# Designing an antibody Fv against ribosomal protein uS4

A surface of mixed charge poses a chemical problem: binding strips water from polar groups, and the binder must offer suitable partners in return. This site on small ribosomal subunit protein uS4, from an unclassified Candidatus Peregrinibacteria, intermingles acidic and basic side chains across strands, loops and short helical stretches. All structures and binding effects here are computed, not measured, and may be mistaken.

Target sequence: MGRYTGPICRLCRREGVQLCNKHKCASVKRNFPPGMHGKDTHGKKSDYNKQLREKQKARRIFGISEKQMQKYYDKATASKEESGAQLVRQMEYRFDNIVFRSGIATTRRQARQFVAHGLLSLNGKRINVPSVQLKEGDTFEVRAKNKSMPLFVGFDKRKFITPKWLSLDAAQLSGKVIGKAEKEDLEPFIVPEMIIEFYSR

Starting Fv: VH: DVQLQESGPSLVKPSQTLSLTCSVTGDSITINTLSWIRKFPGNRLEYMGYVFSNDTTKYNPSLKSRISITRDTSKNQYYLDLNSVTTEDTATYYCANFTLTYWGQGTLVTVSA VL: DIVLTQSPATLSVTPGNSVSLSCRASQSIDNKLHWYQQKSHESPRLLIKYAGQRESGIPSRFRGRGRGTRFRLSINSVETEDFGMYFCQQDKGSFYTFGGGTKLEIK

Structure prediction before any mutation:
Amino acid sequence: MGRYTGPICRLCRREGVQLCNKHKCASVKRNFPPGMHGKDTHGKKSDYNKQLREKQKARRIFGISEKQMQKYYDKATASKEESGAQLVRQMEYRFDNIVFRSGIATTRRQARQFVAHGLLSLNGKRINVPSVQLKEGDTFEVRAKNKSMPLFVGFDKRKFITPKWLSLDAAQLSGKVIGKAEKEDLEPFIVPEMIIEFYSR
Amino acid sequence: DVQLQESGPSLVKPSQTLSLTCSVTGDSITINTLSWIRKFPGNRLEYMGYVFSNDTTKYNPSLKSRISITRDTSKNQYYLDLNSVTTEDTATYYCANFTLTYWGQGTLVTVSA
Amino acid sequence: DIVLTQSPATLSVTPGNSVSLSCRASQSIDNKLHWYQQKSHESPRLLIKYAGQRESGIPSRFRGRGRGTRFRLSINSVETEDFGMYFCQQDKGSFYTFGGGTKLEIK
């Protein structure tokens, strides 16, 4: 098993932050790790352990395998841009993550399911591969035959803040990558420098 | 259904600011990115720019120093300001959604002394 | 800037005949080419998206094709309500651009 598949609110509780689009996320109401009824645990942390935990955290958040994380690391360090930000961009640009960031899905797990089930098109073509990376100018849309599904009813009435590098047309359930995800737009609960250090050993 | 309606003056003098309003009405559909497009007398269309739901904007580089697109969420209204107009800014101005599937009826603005 | 060149500028046709309109892009835009119709005193109306996908409610006599830099809009058996302006529009670049238009008029 190469990705986290457990309950979404449990992931939010484990990380101590809201990682979903839900208004009533358990992390907002309860600030304890799952399965614990007390304070945060105080584990021994070496530099290696901190780096390993950060890498595993990123894999759980984005739902990606170790092979995929290694691939994204290689691409990020081969880039002329700052490696930490570029690493997170590799994961942010995944089709499933973009469906989540657009607000069409309430969790990254749901977004992955929407893509895998072929509910969306990418540039006018049905694409069911969650790991496809989008680039500036790419357009995605819930396919016309799927727009009336209960999953999408009332979407246009949900309050949701879409990142500035994505544009969303709520009426058409469609969006476009309209810019680069700048450092301030990237997943704030990951310290990518620690992940870079982990793989550079 | 979503309806878009442009409003504002039909005549503007050179060097003044052209100011237009787009009012968005409809029952169940929210537009979160609104575009302004203009059509010149020779039937040439120009995409002017957009404003996003978090007030992020992007403008056509040819207009960047003169254009401002803003919104008022409490009124479901969007605004176009074009500064320092000349007779070459005479056009029919449209607002539309991001995918250009819903268009207003357009308003002709003439720039003349 | 991605420049779209439409031809011909004007196309005269007798109702019942078929026509084909051209749009050429200055660089490859893959399938990100859309077609609009604008009748006198009306707003533009989307006909075809992604080069070949008819929008809901558009008659089957409208057909689009093309990829890369060359695109065509065909209208089989032109009807009287089809006369007006036709524009191509691209959404590959950072900003949308439009072609110069083709006027479809009665012969």

H: and L: mark the binder's heavy and light chains, each numbered sequentially; unprefixed residues belong to the target. Each candidate is built on and compared with the current lead, initially the starting Fv.

## H:T30L, H:N54E and H:T56P

This candidate ranks lower. In CDR-H1, H:T30 hydrogen-bonds to the D156 backbone, which a leucine side chain cannot do; the two CDR-H2 positions only graze the target around K164. No reliable pose emerges, so the cause remains uncertain.

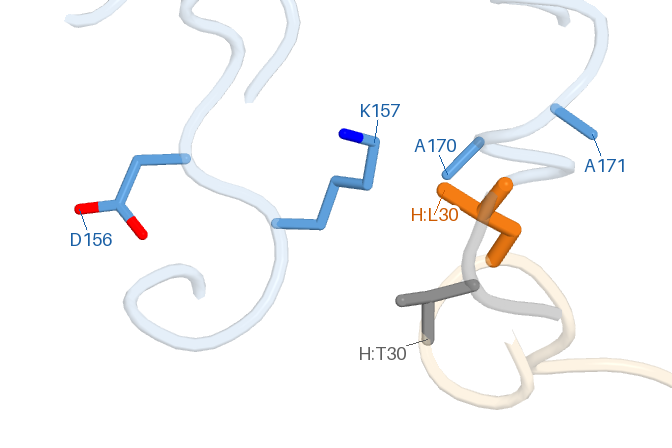
H:T30L near D156, K157, A170 and A171, with the old side chain gray, the new one orange and target residues blue. Only one of the repeated predictions is pictured each time, with dashes for its possible hydrogen bonds; the text follows the consensus of the predictions, so the two can differ.

## H:T30I, H:T33Y, H:T99Y and L:S94T

Predicted binding is much weaker with these four substitutions. The original small hydroxyl residues all form hydrogen bonds: H:T30 to D156, H:T33 to S167, H:T99 to D169 and L:S94 to E136. Larger replacements may disturb these, but the complex is too uncertain to tell.

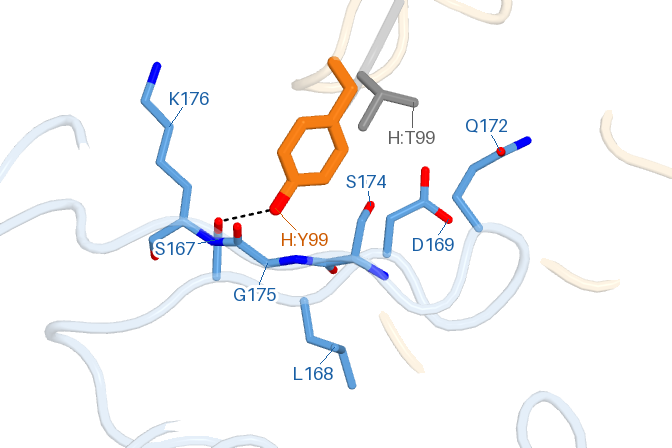
H:T99Y beside S167, D169 and S174 to K176.

## H:S28R and L:D91G

Predicted affinity decreases sharply. H:S28 lies at the interface's edge, while L:D91 in CDR-L3 hydrogen-bonds to K176 through its backbone. Glycine might loosen that loop, and arginine adds positive charge near K157, but no dependable pose tests either idea.

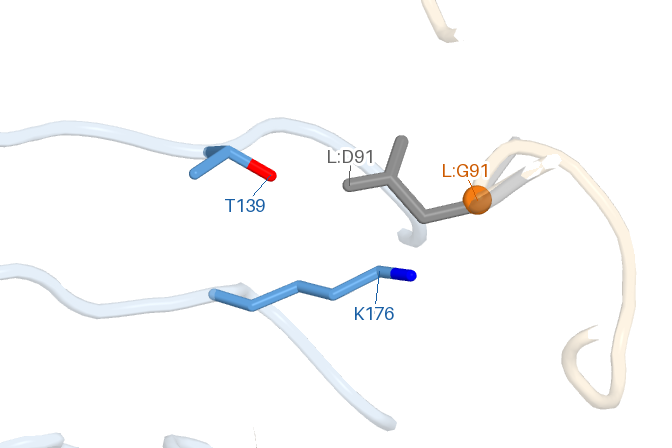
L:D91G near T139 and K176, overlaid on the earlier design's pose.

## H:T30S and H:T99F

This pair is predicted to strengthen binding and becomes the current lead. In CDR-H3, H:F99 gives up threonine's hydrogen bond to D169 but lies against D169, S174, G175 and K176. Glycine leaves room for a ring, and lysine offers a hydrocarbon stem. Meanwhile, H:S30 trades the D156 bond for packing and a backbone hydrogen bond with A170. Either change could contribute.

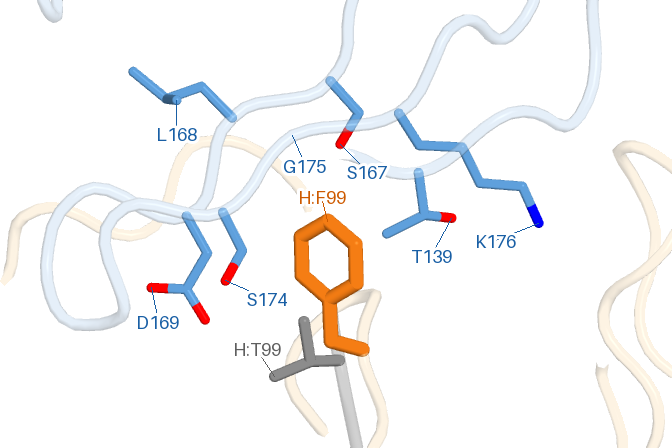
H:T99F among T139, D169, S174, G175 and K176.

## H:S30T, H:N32D and L:D30S

Computed binding goes down. H:T30 still touches A170 but lacks the backbone bond, and H:D32 loses asparagine's hydrogen bond to T162. H:F99 also slips off S174. Position L:30 makes no lasting contact either way, so the CDR-H1 losses are the likelier explanation.

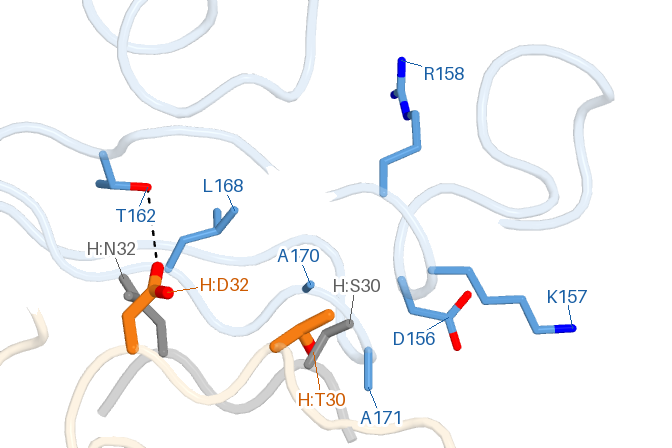
H:S30T and H:N32D near T162, L168 and A170.

## H:S28R, H:N97Y and H:Y102L

The candidate ranks far lower. In CDR-H3, H:Y97 replaces a hydrogen bond to D169 with simple packing, and H:L102 loses tyrosine's bond and packing with Q172. H:R28 finds no partner, while L:K49 approaches the like-charged K147. Lost polar pairing and added repulsion plausibly combine.

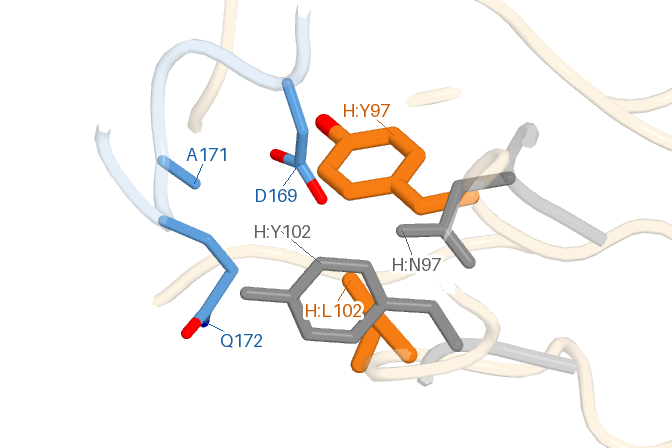
H:Y102L and H:N97Y near D169, A171 and Q172.

## H:S28I, H:F99K and L:Y50S

These substitutions are predicted to weaken binding greatly. They remove two packed rings: H:F99, beside G175 and K176, and L:Y50, which covers N123 and G124 from CDR-L2. H:S28 has no regular partner. Lost packing is a reasonable suspect, although the variant cannot be placed reliably.

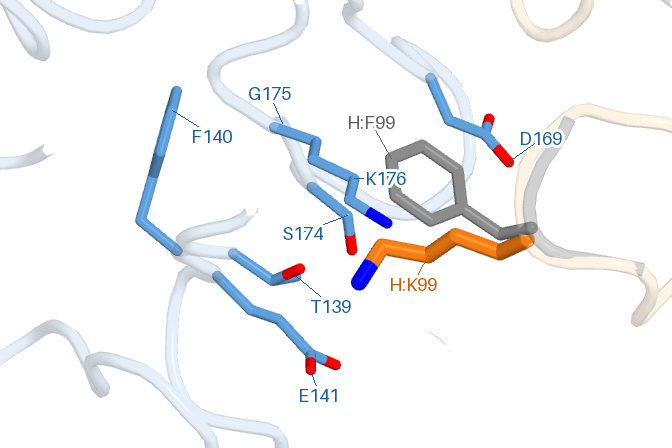
H:F99K near D169, G175 and K176, overlaid on the earlier design's pose.

## H:N32L, H:F52D and H:F99Y

Computed binding goes down steeply. Leucine cannot keep the H:N32 hydrogen bond to T162, and aspartate replaces a ring resting on K164, S167 and I178. Tyrosine adds a hydroxyl to the packed H:F99 ring. Without a trustworthy pose, their effects cannot be separated.

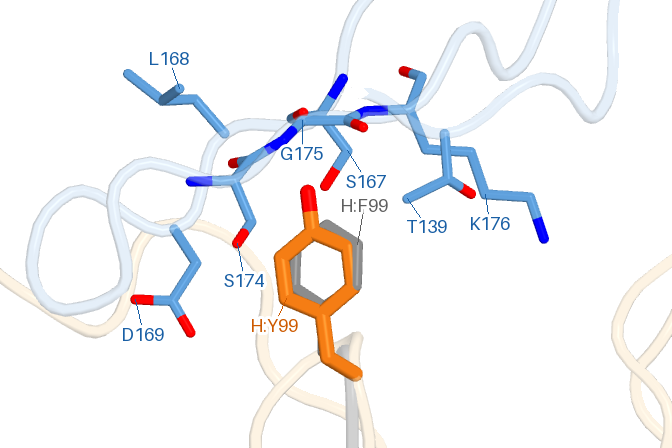
H:F99Y near D169, G175 and K176, overlaid on the earlier design's pose.

## H:N32D and H:F52Y

Predicted affinity decreases. H:D32 exchanges the T162 hydrogen bond for one to the L168 backbone. H:Y52 retains K164 and I178 but leaves S167, and its hydroxyl finds no target partner. These changes, with lost H:Y102 packing on Q172, may outweigh a new salt bridge between H:K58 and E136.

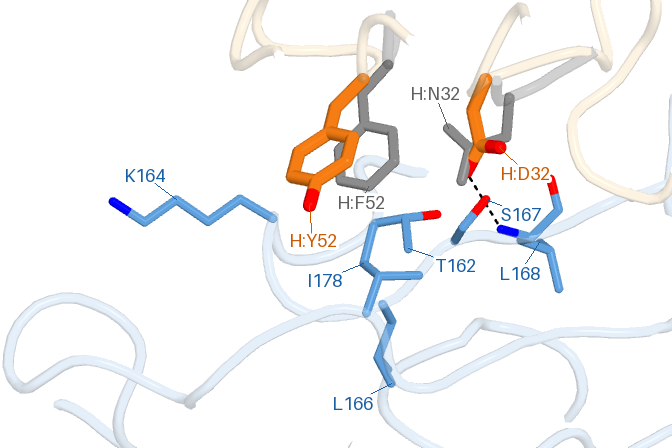
H:F52Y and H:N32D near T162, K164, S167, L168 and I178.

## H:T56A and L:K92R

Predicted binding is essentially unchanged, and the current lead stays. H:A56 merely brushes K164, while L:R92 in CDR-L3 approaches the positive K135. That repulsion may offset the H:K58 salt bridge to E136, which appears here too.

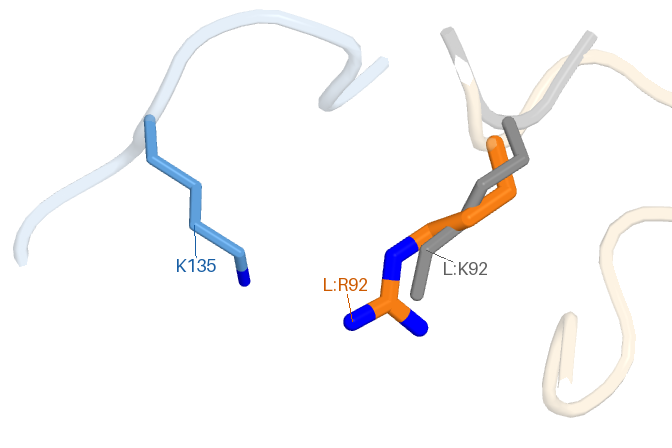
L:K92R beside K135.

## H:I29K, H:T56R and H:F98I

This candidate ranks higher and becomes the current lead. Where threonine made no lasting contact, H:R56 reaches from CDR-H2 to form salt bridges with E184 and D185, also packing against K164 and E182. Its length and charge suit this acidic patch, which plausibly explains the gain, though it is not tested alone.

H:I98 keeps only K176 of phenylalanine's partners, and H:K29 has none. Elsewhere, H:N32 bonds to S167, H:Y50 to the I178 backbone and H:K58 to E136, while H:N97 releases D169.

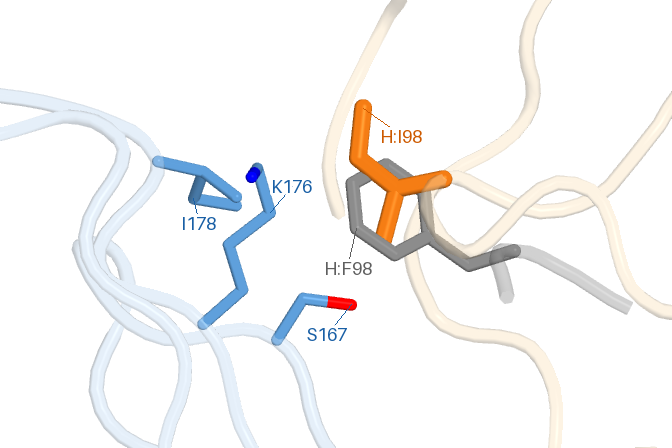
H:F98I near S167, K176 and I178.

## H:S30T, H:N32D, H:F52Y and H:T57A

Predicted affinity increases, and all four substitutions carry forward. H:D32 hydrogen-bonds to S167 and the L168 backbone, while H:Y52 now bonds to T162 and the P163 backbone. H:D55 gains a salt bridge to K164; H:T30 and H:A57 make little or no contact.

The same aspartate and tyrosine ranked lower in an earlier lead, suggesting that their value depends on the surrounding residues.

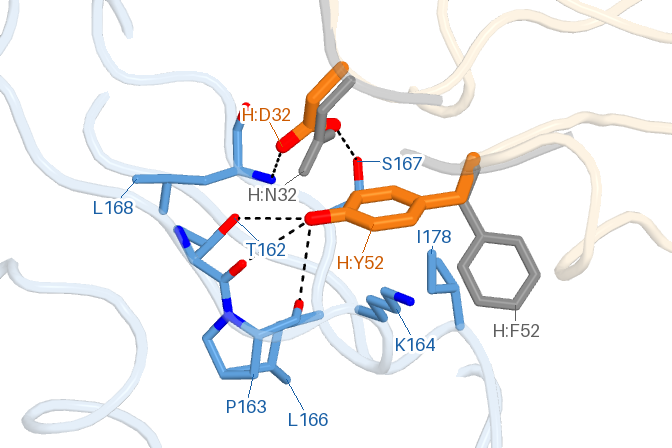
H:F52Y and H:N32D near T162, P163, K164, S167, L168 and I178.

## H:L34V, H:N54D and L:Q53I

Computed binding goes up, making this the current lead. In CDR-L2, L:I53 replaces a hydrogen bond to the G124 backbone with packing against that glycine. Neither heavy-chain substitution holds a target contact, yet their neighbors shift: H:T33 meets I178, H:S53 meets K164, and H:Y52 leaves T162, P163 and K164 for G179. The gain may therefore be partly indirect.

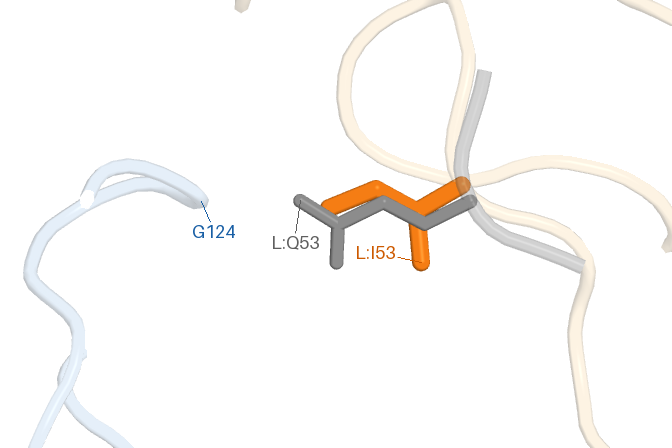
L:Q53I beside G124.

## H:K29R, H:Y50S, H:K58R and L:K32E

Predicted binding is far weaker. H:S50 loses tyrosine's packing and backbone hydrogen bond at I178. In CDR-L1, L:E32 reverses the charge that paired with D138, breaking that salt bridge. These losses seem the likeliest causes, since H:R58 preserves the bridge to E136 and H:R29 keeps a bond to R158 while trading D156 for A170.

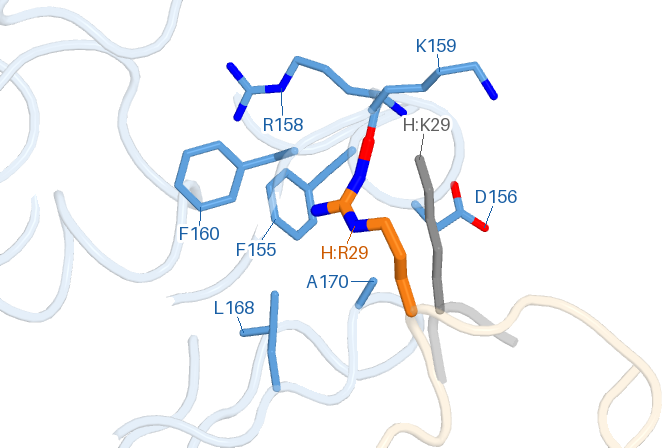
H:K29R near D156, R158 and A170.

## What this target wants from a binder

The best design is the lead completed by H:L34V, H:N54D and L:Q53I. It ranks far above the start, with a confidently predicted interface.

Final Fv: VH: DVQLQESGPSLVKPSQTLSLTCSVTGDSKTIDTVSWIRKFPGNRLEYMGYVYSDDRAKYNPSLKSRISITRDTSKNQYYLDLNSVTTEDTATYYCANIFLTYWGQGTLVTVSA VL: DIVLTQSPATLSVTPGNSVSLSCRASQSIDNKLHWYQQKSHESPRLLIKYAGIRESGIPSRFRGRGRGTRFRLSINSVETEDFGMYFCQQDKGSFYTFGGGTKLEIK

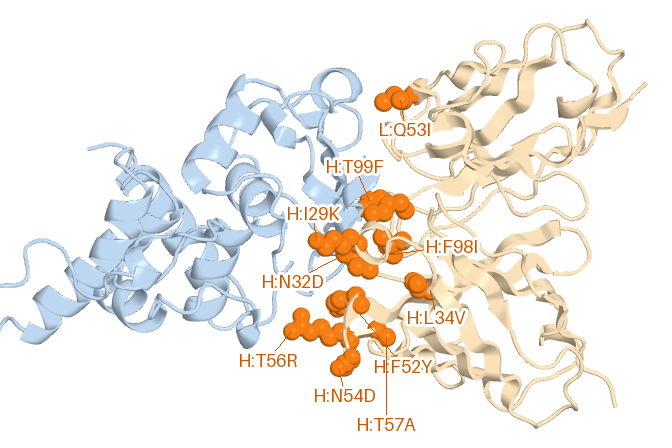
The final complex, with the target pale blue, the binder pale orange and side chains that differ from the start as orange spheres.

The predictions favor aromatic and aliphatic packing along the strands: H:F99 against G175 and K176, H:I98 against K176 and I178, and H:Y50 and H:Y52 around I178. L:Y50 and L:I53 cover G124. Compact polar residues, H:D32 and H:T33, pair with S167, and H:K29 bonds to the backbone of D156 and R158.

Around this core, they favor long basic side chains facing acids: H:R56 with E184 and D185, H:K58 with E136, L:K32 with D138 and L:K49 with E141. Conversely, acidic L:D30 meets K125.

They disfavor combinations that remove the packed rings at H:50, H:52 or L:50, reverse the L:32 charge, enlarge H:30 beyond threonine, or put lysine or tyrosine at H:99. Because every candidate changes several residues, these preferences remain inferences about groups of substitutions.